A surface made of helix and loop asks a binder to do several things at once: cover nonpolar side chains, accommodate charges, and make up for the water that exposed backbone gives up. Such was the problem posed to an antibody Fv by a site on bacterial HisH, a subunit of imidazole glycerol phosphate synthase. All structures and binding effects here came from computation, not measurement.

The target sequence: MTVIIDTGCANLASVRFAFERLGAPAHISADADTILSAERVILPGVGSAQAAMVQLEQRGLLPVLPRIEQPLLGICLGMQLLGERSDEGNTTLPGLLPFTTERLKVGDQPLPHMGWNTLEPVDHPLFAGIRKGDYVYFVHSYGVACSDLTLARCDYGQPFSASVGRGNIMGVQFHPERSGAVGARILKNFLEIPA

The starting antibody: VH: QVQLVQSGAEVKKPGASVKVSCKGSGYDYFVALIHWVRQAPGQRLEWIGEIQIFIGRAKYNQKFKGRVTLTVDISASTAYMELSSLRSEDTAVYYCARQGYIISLDIWGQGTLVTVSS VL: DVVMTQSPLSLPVTPGEPASISCRSSQSLENSDGDNFLNWYLQKPGQSPQLLIYGASNRFSGVPDRFSGSGSGTDFTLKISRVEAEDVGVYYCMQNLHKPWTFGQGTKVEIK

Computed backbone of the complex, before any changes:
Amino acid sequence: MTVIIDTGCANLASVRFAFERLGAPAHISADADTILSAERVILPGVGSAQAAMVQLEQRGLLPVLPRIEQPLLGICLGMQLLGERSDEGNTTLPGLLPFTTERLKVGDQPLPHMGWNTLEPVDHPLFAGIRKGDYVYFVHSYGVACSDLTLARCDYGQPFSASVGRGNIMGVQFHPERSGAVGARILKNFLEIPA
Amino acid sequence: QVQLVQSGAEVKKPGASVKVSCKGSGYDYFVALIHWVRQAPGQRLEWIGEIQIFIGRAKYNQKFKGRVTLTVDISASTAYMELSSLRSEDTAVYYCARQGYIISLDIWGQGTLVTVSS
Amino acid sequence: DVVMTQSPLSLPVTPGEPASISCRSSQSLENSDGDNFLNWYLQKPGQSPQLLIYGASNRFSGVPDRFSGSGSGTDFTLKISRVEAEDVGVYYCMQNLHKPWTFGQGTKVEIK
């Protein structure tokens, strides 16, 4: 079944309700054996990178993350936690993927990037049936530059990775649980990726 | 608490290689980058490189690129630094040190003296 | 590489008196958020270095409050308000903004 990691500093209910609406209830847990035996794992996150790392440490979860071999989806801050470091609070991150999170460089546009914006996905199972120009909901001031890890691009002042991934590890910068039919489809696609 | 214990002193001839170990307790509860730093007699500390414990990704000071290899054995909670083509100038104490979630070196091994003599 | 320069290189002190160590970098250690990537270490005789200050001014856990760091950009200072006998050793500044990470020459603090 799908397990949502209880990170202690996130609003887990919205993510759990999104899976309930899909008919695929998710279990919230901080237990290593429960997480490692799940078919799929969600790493949620809101707030600061440094606070999230403190919570992951206190819950004994930092050594668990690199052991996850099932499909893993990081959401919002949870995507950023997959990288090597964040400029937010100058925080060392678990390094599951080789990227850095940086403050968005948006010229005169406001931060946070808050609101609906479009995706340009690559050909990847997570974005099956998602087209260039489909809208999802963002709220973030820090992001990841585009690279060979990028699964979907978005433009807000400059292009950035709306999604990253390699192997079993995936992340989305937006909130699929708050992104209507497009967000629901992306979560459904995640549930259909082979365990 | 996290502790780093290094292997014992080594005496080597020029042209040889040395492999220093750094065994940790508690690698498994936090992000573990292990850095390697050396101190030649009477000289300042010198950064050699870093390795991410769980993924094994290494980055090197260009000064040592080609002669140094950083590796990790997760099951043994041990990081290794191998330095090849040794010269007398490589005589130094070699330290391993942990980078915690603050980006700084907060826990250091006891050091390993490597002596290169002809 | 960023060059780190400490002053003085030798600092004899009387117990109970203050001490001050300067560190200058060849490039700014400030990132775009204004955080300074400057650290201070103490290497006591026969020991490995230990972290005292990170981020220019933050005392590491367990470090006595007689140690303080200040400065920004390229100029930084470590102060010891009242030197104690256990404070002898070599003090190093280190920058960790630019790779390779680089250290100062060291300042040897010793009791007169």

Numbering is sequential along each chain. Antibody residues are marked heavy-chain or light-chain, and unmarked residues belong to HisH.

The first candidate carried light-chain D33F, replacing an aspartate that hydrogen-bonded to Tyr142. With this replacement present, the antibody's hold was predicted to loosen. No reliable pose emerged, but phenylalanine could not have made the aspartate's hydrogen bond, which may explain the loss. The starting antibody remained the current lead.

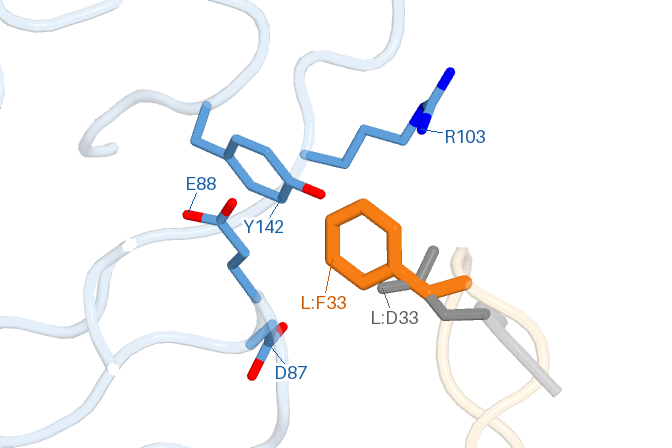
Light-chain D33F near Asp87, Arg103 and Tyr142, with the old side chain gray, the new one orange and target residues blue. The close-ups each come from a single predicted structure, whose polar contacts are dashed; some don't hold up in repeat predictions, and the text doesn't count them.

Heavy-chain A32L enlarged a CDR-H1 alanine that had no consistent contact with HisH. From what the model said, it likely enhanced binding greatly. The leucine lay against Met53 and Thr92, although heavy-chain Phe54 lost touch with Pro66. The longer nonpolar side chain probably filled a space between helix and loop that alanine had left open. This candidate became the current lead.

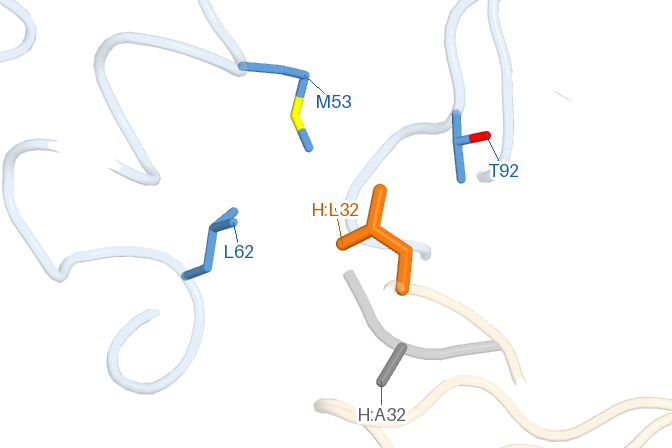
Heavy-chain A32L with Met53, Leu62 and Thr92.

In CDR-H2, heavy-chain Q52K replaced a glutamine hydrogen-bonded to Glu84. According to the structural model, it sharply decreased binding, and it was set aside. The complex could not be placed with confidence. Lysine might seem a natural partner for glutamate, but heavy-chain Arg57 and Lys59 already paired with Glu84, and a third positive charge may have crowded them.

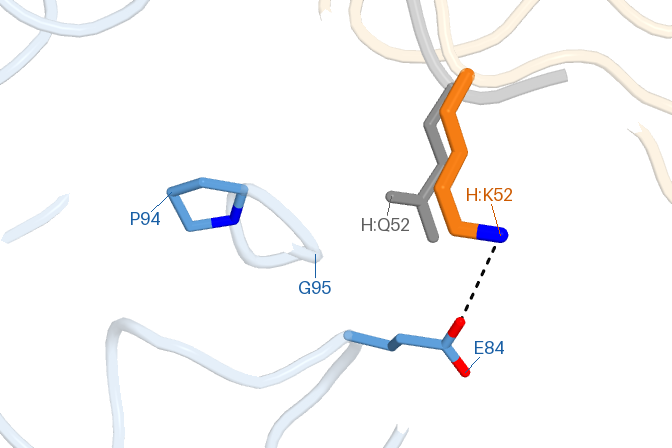
Heavy-chain Q52K with Glu84, Pro94 and Gly95.

Heavy-chain Q52A cut the same glutamine back to a methyl group, removing the amide that reached Glu84. The predicted verdict on binding was steady, and the current lead stood. Alanine made no lasting contact, while heavy-chain Ile55 gained Gly95 and light-chain Ser32 left Arg103. The glutamine's hydrogen bond thus appeared dispensable, suggesting that lysine's penalty came from what it introduced.

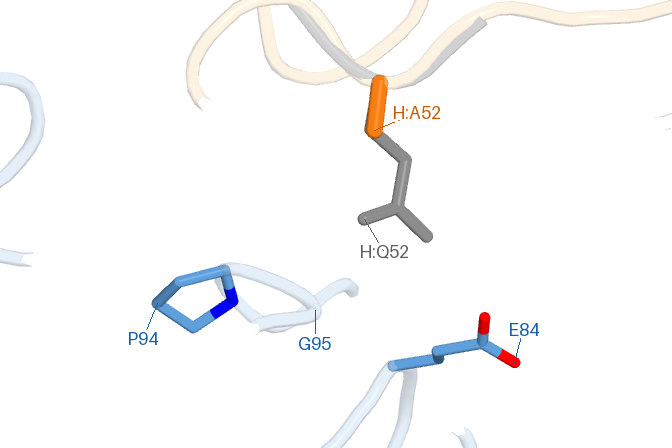
Heavy-chain Q52A with Glu84, Pro94 and Gly95.

Heavy-chain I103P altered a CDR-H3 isoleucine that rested on Arg85, Asn90 and Thr91. The computed outcome was a strongly destabilized complex, and isoleucine was retained. No dependable pose was found. Proline offers less reach, restricts the backbone and lacks an amide hydrogen, any of which could have spoiled the fit between the two loops.

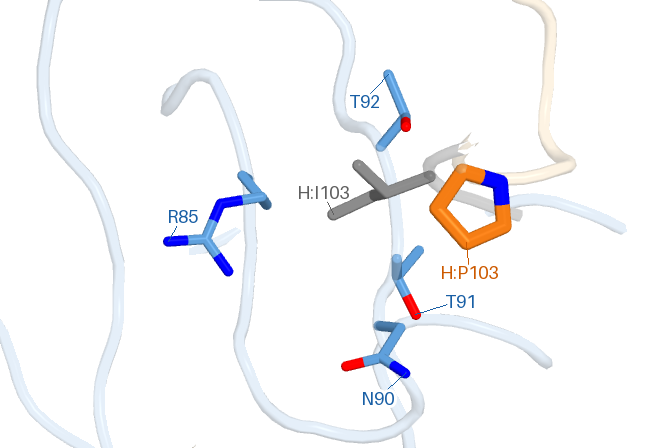
Heavy-chain I103P with Arg85, Asn90, Thr91 and Thr92.

Heavy-chain L32H put an imidazole ring where leucine met Met53 and Thr92. Provided histidine was present, the antibody's grip was expected to loosen greatly, so leucine stayed. The model settled on no clear arrangement, but a flat, polar ring plausibly suited this space less well than a branched hydrocarbon.

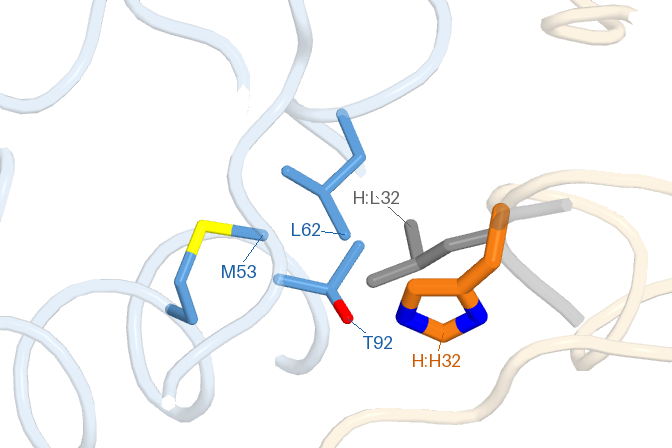
Heavy-chain L32H with Met53, Leu62 and Thr92.

Heavy-chain L32N exchanged that leucine, with its contacts to Met53 and Thr92, for an amide of similar size. By the model's account, it likely diminished binding by a wide margin, and it was dropped. Asparagine kept Thr92 but not Met53, and among other shifts heavy-chain Phe30 lost Leu62. Taken with alanine and histidine, this suggested that the position needed both reach and nonpolar character.

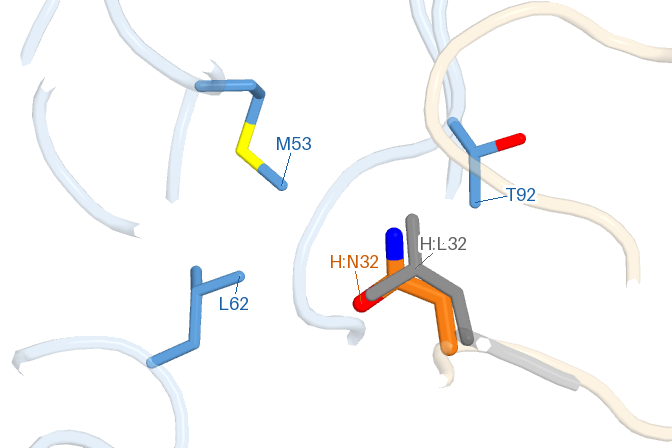
Heavy-chain L32N with Met53, Leu62 and Thr92.

Heavy-chain R57W replaced a CDR-H2 arginine that formed a salt bridge with Glu84 and hydrogen bonds to the backbone of Gly95 and Leu96. In the structural model, binding decreased steeply, and the current lead was unchanged. No trustworthy pose resulted. A bulky, neutral indole presumably could not reproduce the charge and multiple hydrogen bond donors of a guanidinium group.

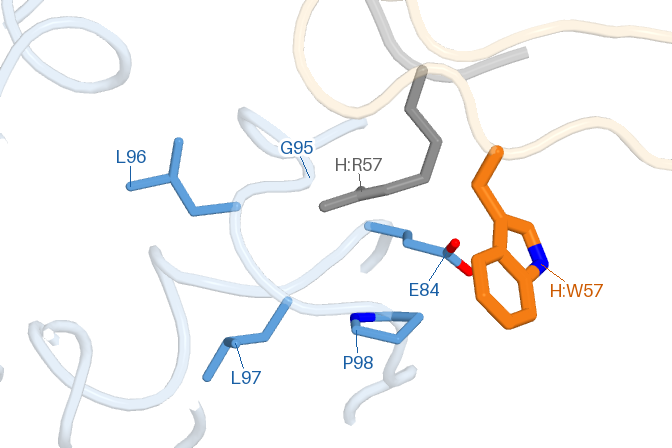
Heavy-chain R57W with Glu84, Gly95, Leu96 and Pro98.

Heavy-chain R57F set a smaller ring in place of the same link to Glu84, Gly95 and Leu96. The verdict on predicted binding was much worse, and arginine was kept. Phenylalanine found no stable partner, although heavy-chain Phe54 gained Pro66 and heavy-chain Ile103 gained Thr92. Both aromatic replacements pointed to arginine's polar interactions as the likely source of its value.

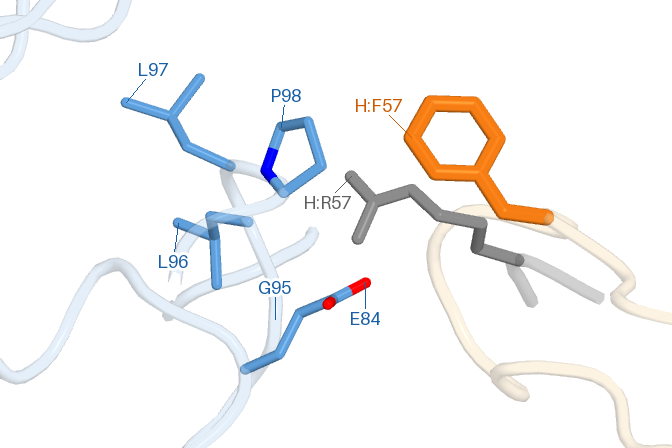
Heavy-chain R57F with Glu84, Gly95, Leu96 and Pro98.

Heavy-chain Y101I changed a CDR-H3 tyrosine that lay against Met53, Val54 and Glu57, hydrogen-bonded to Glu57, and held Thr92 through its backbone. The modelled outcome was a far more stable complex. Isoleucine preserved the packing and backbone bonds while giving up the bond to Glu57. Heavy-chain Ile102 now reached Gln50, and heavy-chain Ile103 gained contact with Thr92 and a backbone-to-backbone bond with Asn90, although light-chain Asp35 lost its bond to Asn90. The smaller, β-branched residue may have let the whole loop seat more closely. The current lead now carried heavy-chain A32L/Y101I.

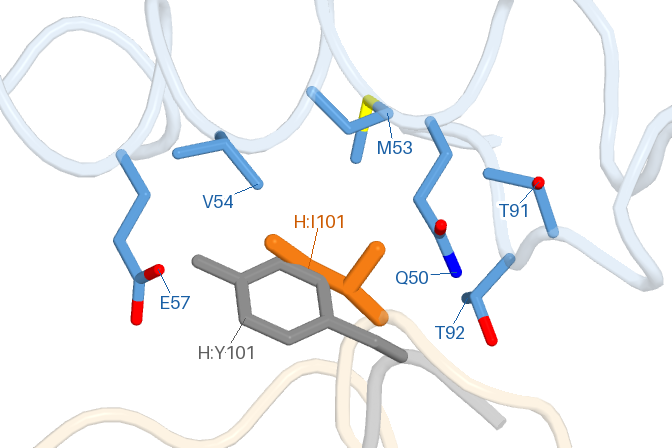
Heavy-chain Y101I with Gln50, Met53, Val54, Glu57 and Thr92.

Heavy-chain F30N removed a CDR-H1 ring that leaned on Glu57 and Leu62. With asparagine present, the antibody's grip was predicted to hold about level, and the replacement was not adopted. The new side chain only grazed Glu57, but neighboring heavy-chain Tyr29 met Pro63, perhaps compensating.

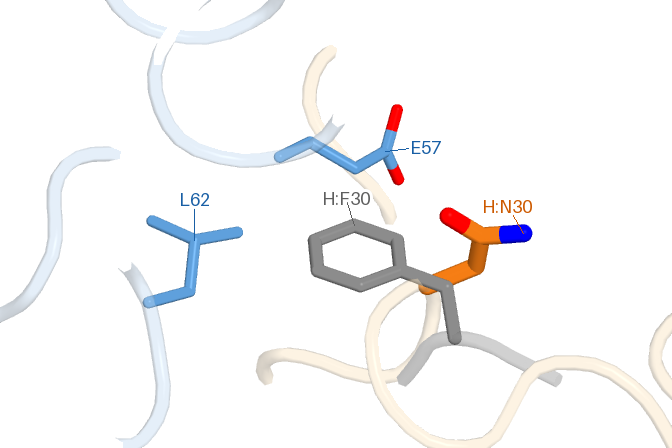
Heavy-chain F30N with Glu57 and Leu62.

Light-chain F37L replaced a CDR-L1 phenylalanine that touched Arg85 and Asn90. The model indicated that it likely enhanced binding. Leucine kept only Asn90, and light-chain Asn31 lost its hydrogen bond to that residue. However, heavy-chain Ile103 added a backbone bond to Asn90, light-chain Asp33 met Asp87, and heavy-chain Arg57 met Pro98. The benefit may therefore have been indirect, with less bulk allowing other residues to settle. The replacement joined the current lead.

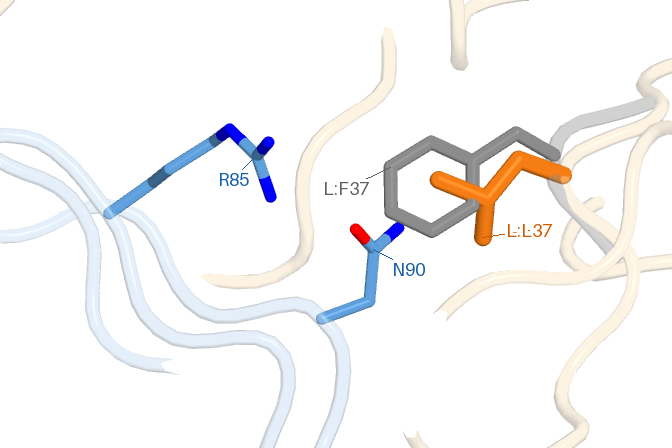
Light-chain F37L with Arg85 and Asn90.

Heavy-chain F54Y added a hydroxyl to the CDR-H2 ring that covered Pro63 and Pro66. According to the structural model, it left binding essentially unaffected, and phenylalanine stayed. Tyrosine covered both prolines too, suggesting that the ring face mattered and the hydroxyl added little.

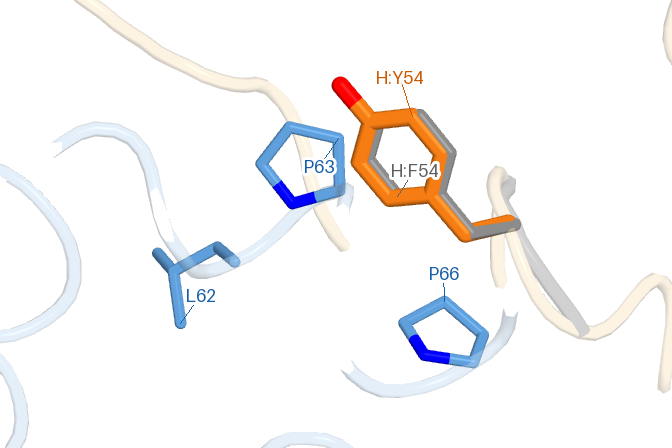
Heavy-chain F54Y with Leu62, Pro63 and Pro66.

Heavy-chain Q52N shortened a glutamine that by now only brushed Glu84, Pro94 and Gly95. The computed verdict was roughly steady binding, so the current lead remained. Asparagine hydrogen-bonded to the Pro94 backbone, while heavy-chain Arg57 lost Pro98. These changes may have cancelled, or the new bond may merely have replaced one to water.

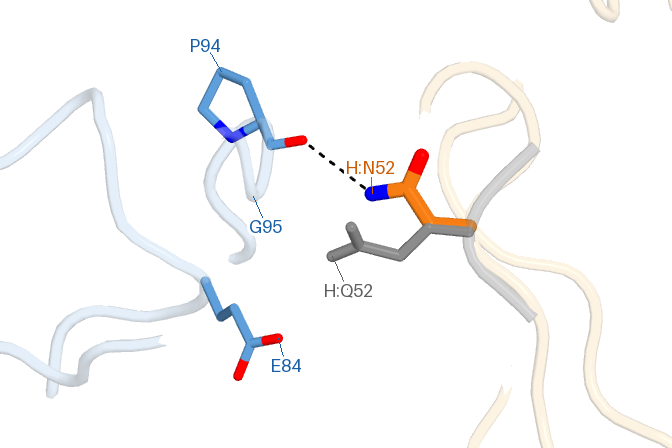
Heavy-chain Q52N with Glu84, Pro94 and Gly95.

Heavy-chain F30W enlarged the ring that now touched Glu57, Leu62 and Pro63. The predicted outcome was a complex of about unchanged stability, and the replacement was not kept. Tryptophan made no persistent contact, while heavy-chain Ile101 regained Glu57. As with asparagine, the phenylalanine's contacts appeared to be expendable.

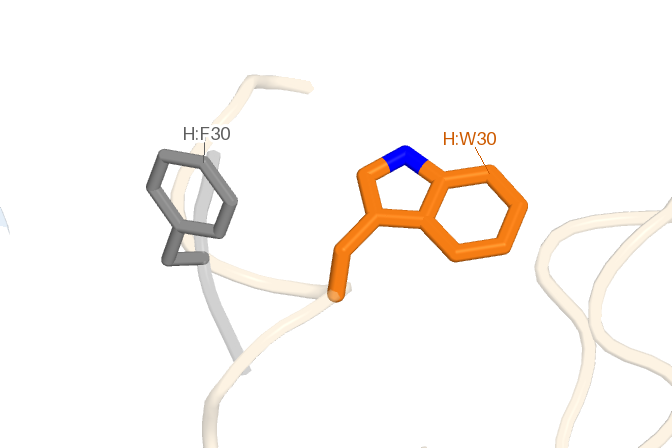
Heavy-chain F30W, with the old binder laid onto the new pose and no target residue close enough to be drawn.

The best candidate overall combined heavy-chain A32L/Y101I with light-chain F37L. It had a confidently modelled interface and was predicted to bind far better than the starting antibody.

Its sequence: VH: QVQLVQSGAEVKKPGASVKVSCKGSGYDYFVLLIHWVRQAPGQRLEWIGEIQIFIGRAKYNQKFKGRVTLTVDISASTAYMELSSLRSEDTAVYYCARQGIIISLDIWGQGTLVTVSS VL: DVVMTQSPLSLPVTPGEPASISCRSSQSLENSDGDNLLNWYLQKPGQSPQLLIYGASNRFSGVPDRFSGSGSGTDFTLKISRVEAEDVGVYYCMQNLHKPWTFGQGTKVEIK

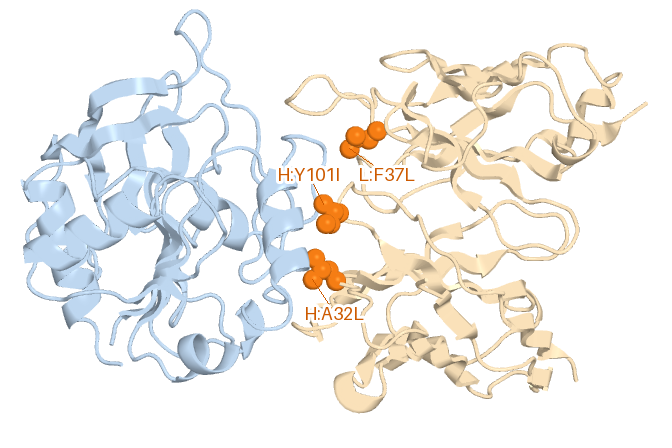
The whole final complex, with HisH pale blue, the antibody pale orange and the side chains that differ from the start as orange spheres.

The predictions favored branched aliphatic side chains at the junction of helix and loop: leucine at heavy-chain 32 beside Leu62 and Thr92, and isoleucine at heavy-chain 101 against Met53 and Val54. They also favored a CDR-H3 backbone bonded to Asn90 and Thr92, supported by isoleucine at heavy-chain 103 and leucine at light-chain 37. Around this center, the preferred partners were charged, with heavy-chain Arg57 at Glu84 and light-chain Asp33 at Arg103 and Tyr142. Heavy-chain 30 tolerated varied side chains, heavy-chain 52 the neutral ones tried, and heavy-chain 54 either phenylalanine or tyrosine. The predictions argued against tiny or polar residues at heavy-chain 32, lysine at heavy-chain 52, proline at heavy-chain 103, and aromatic rings in place of those two charged partners.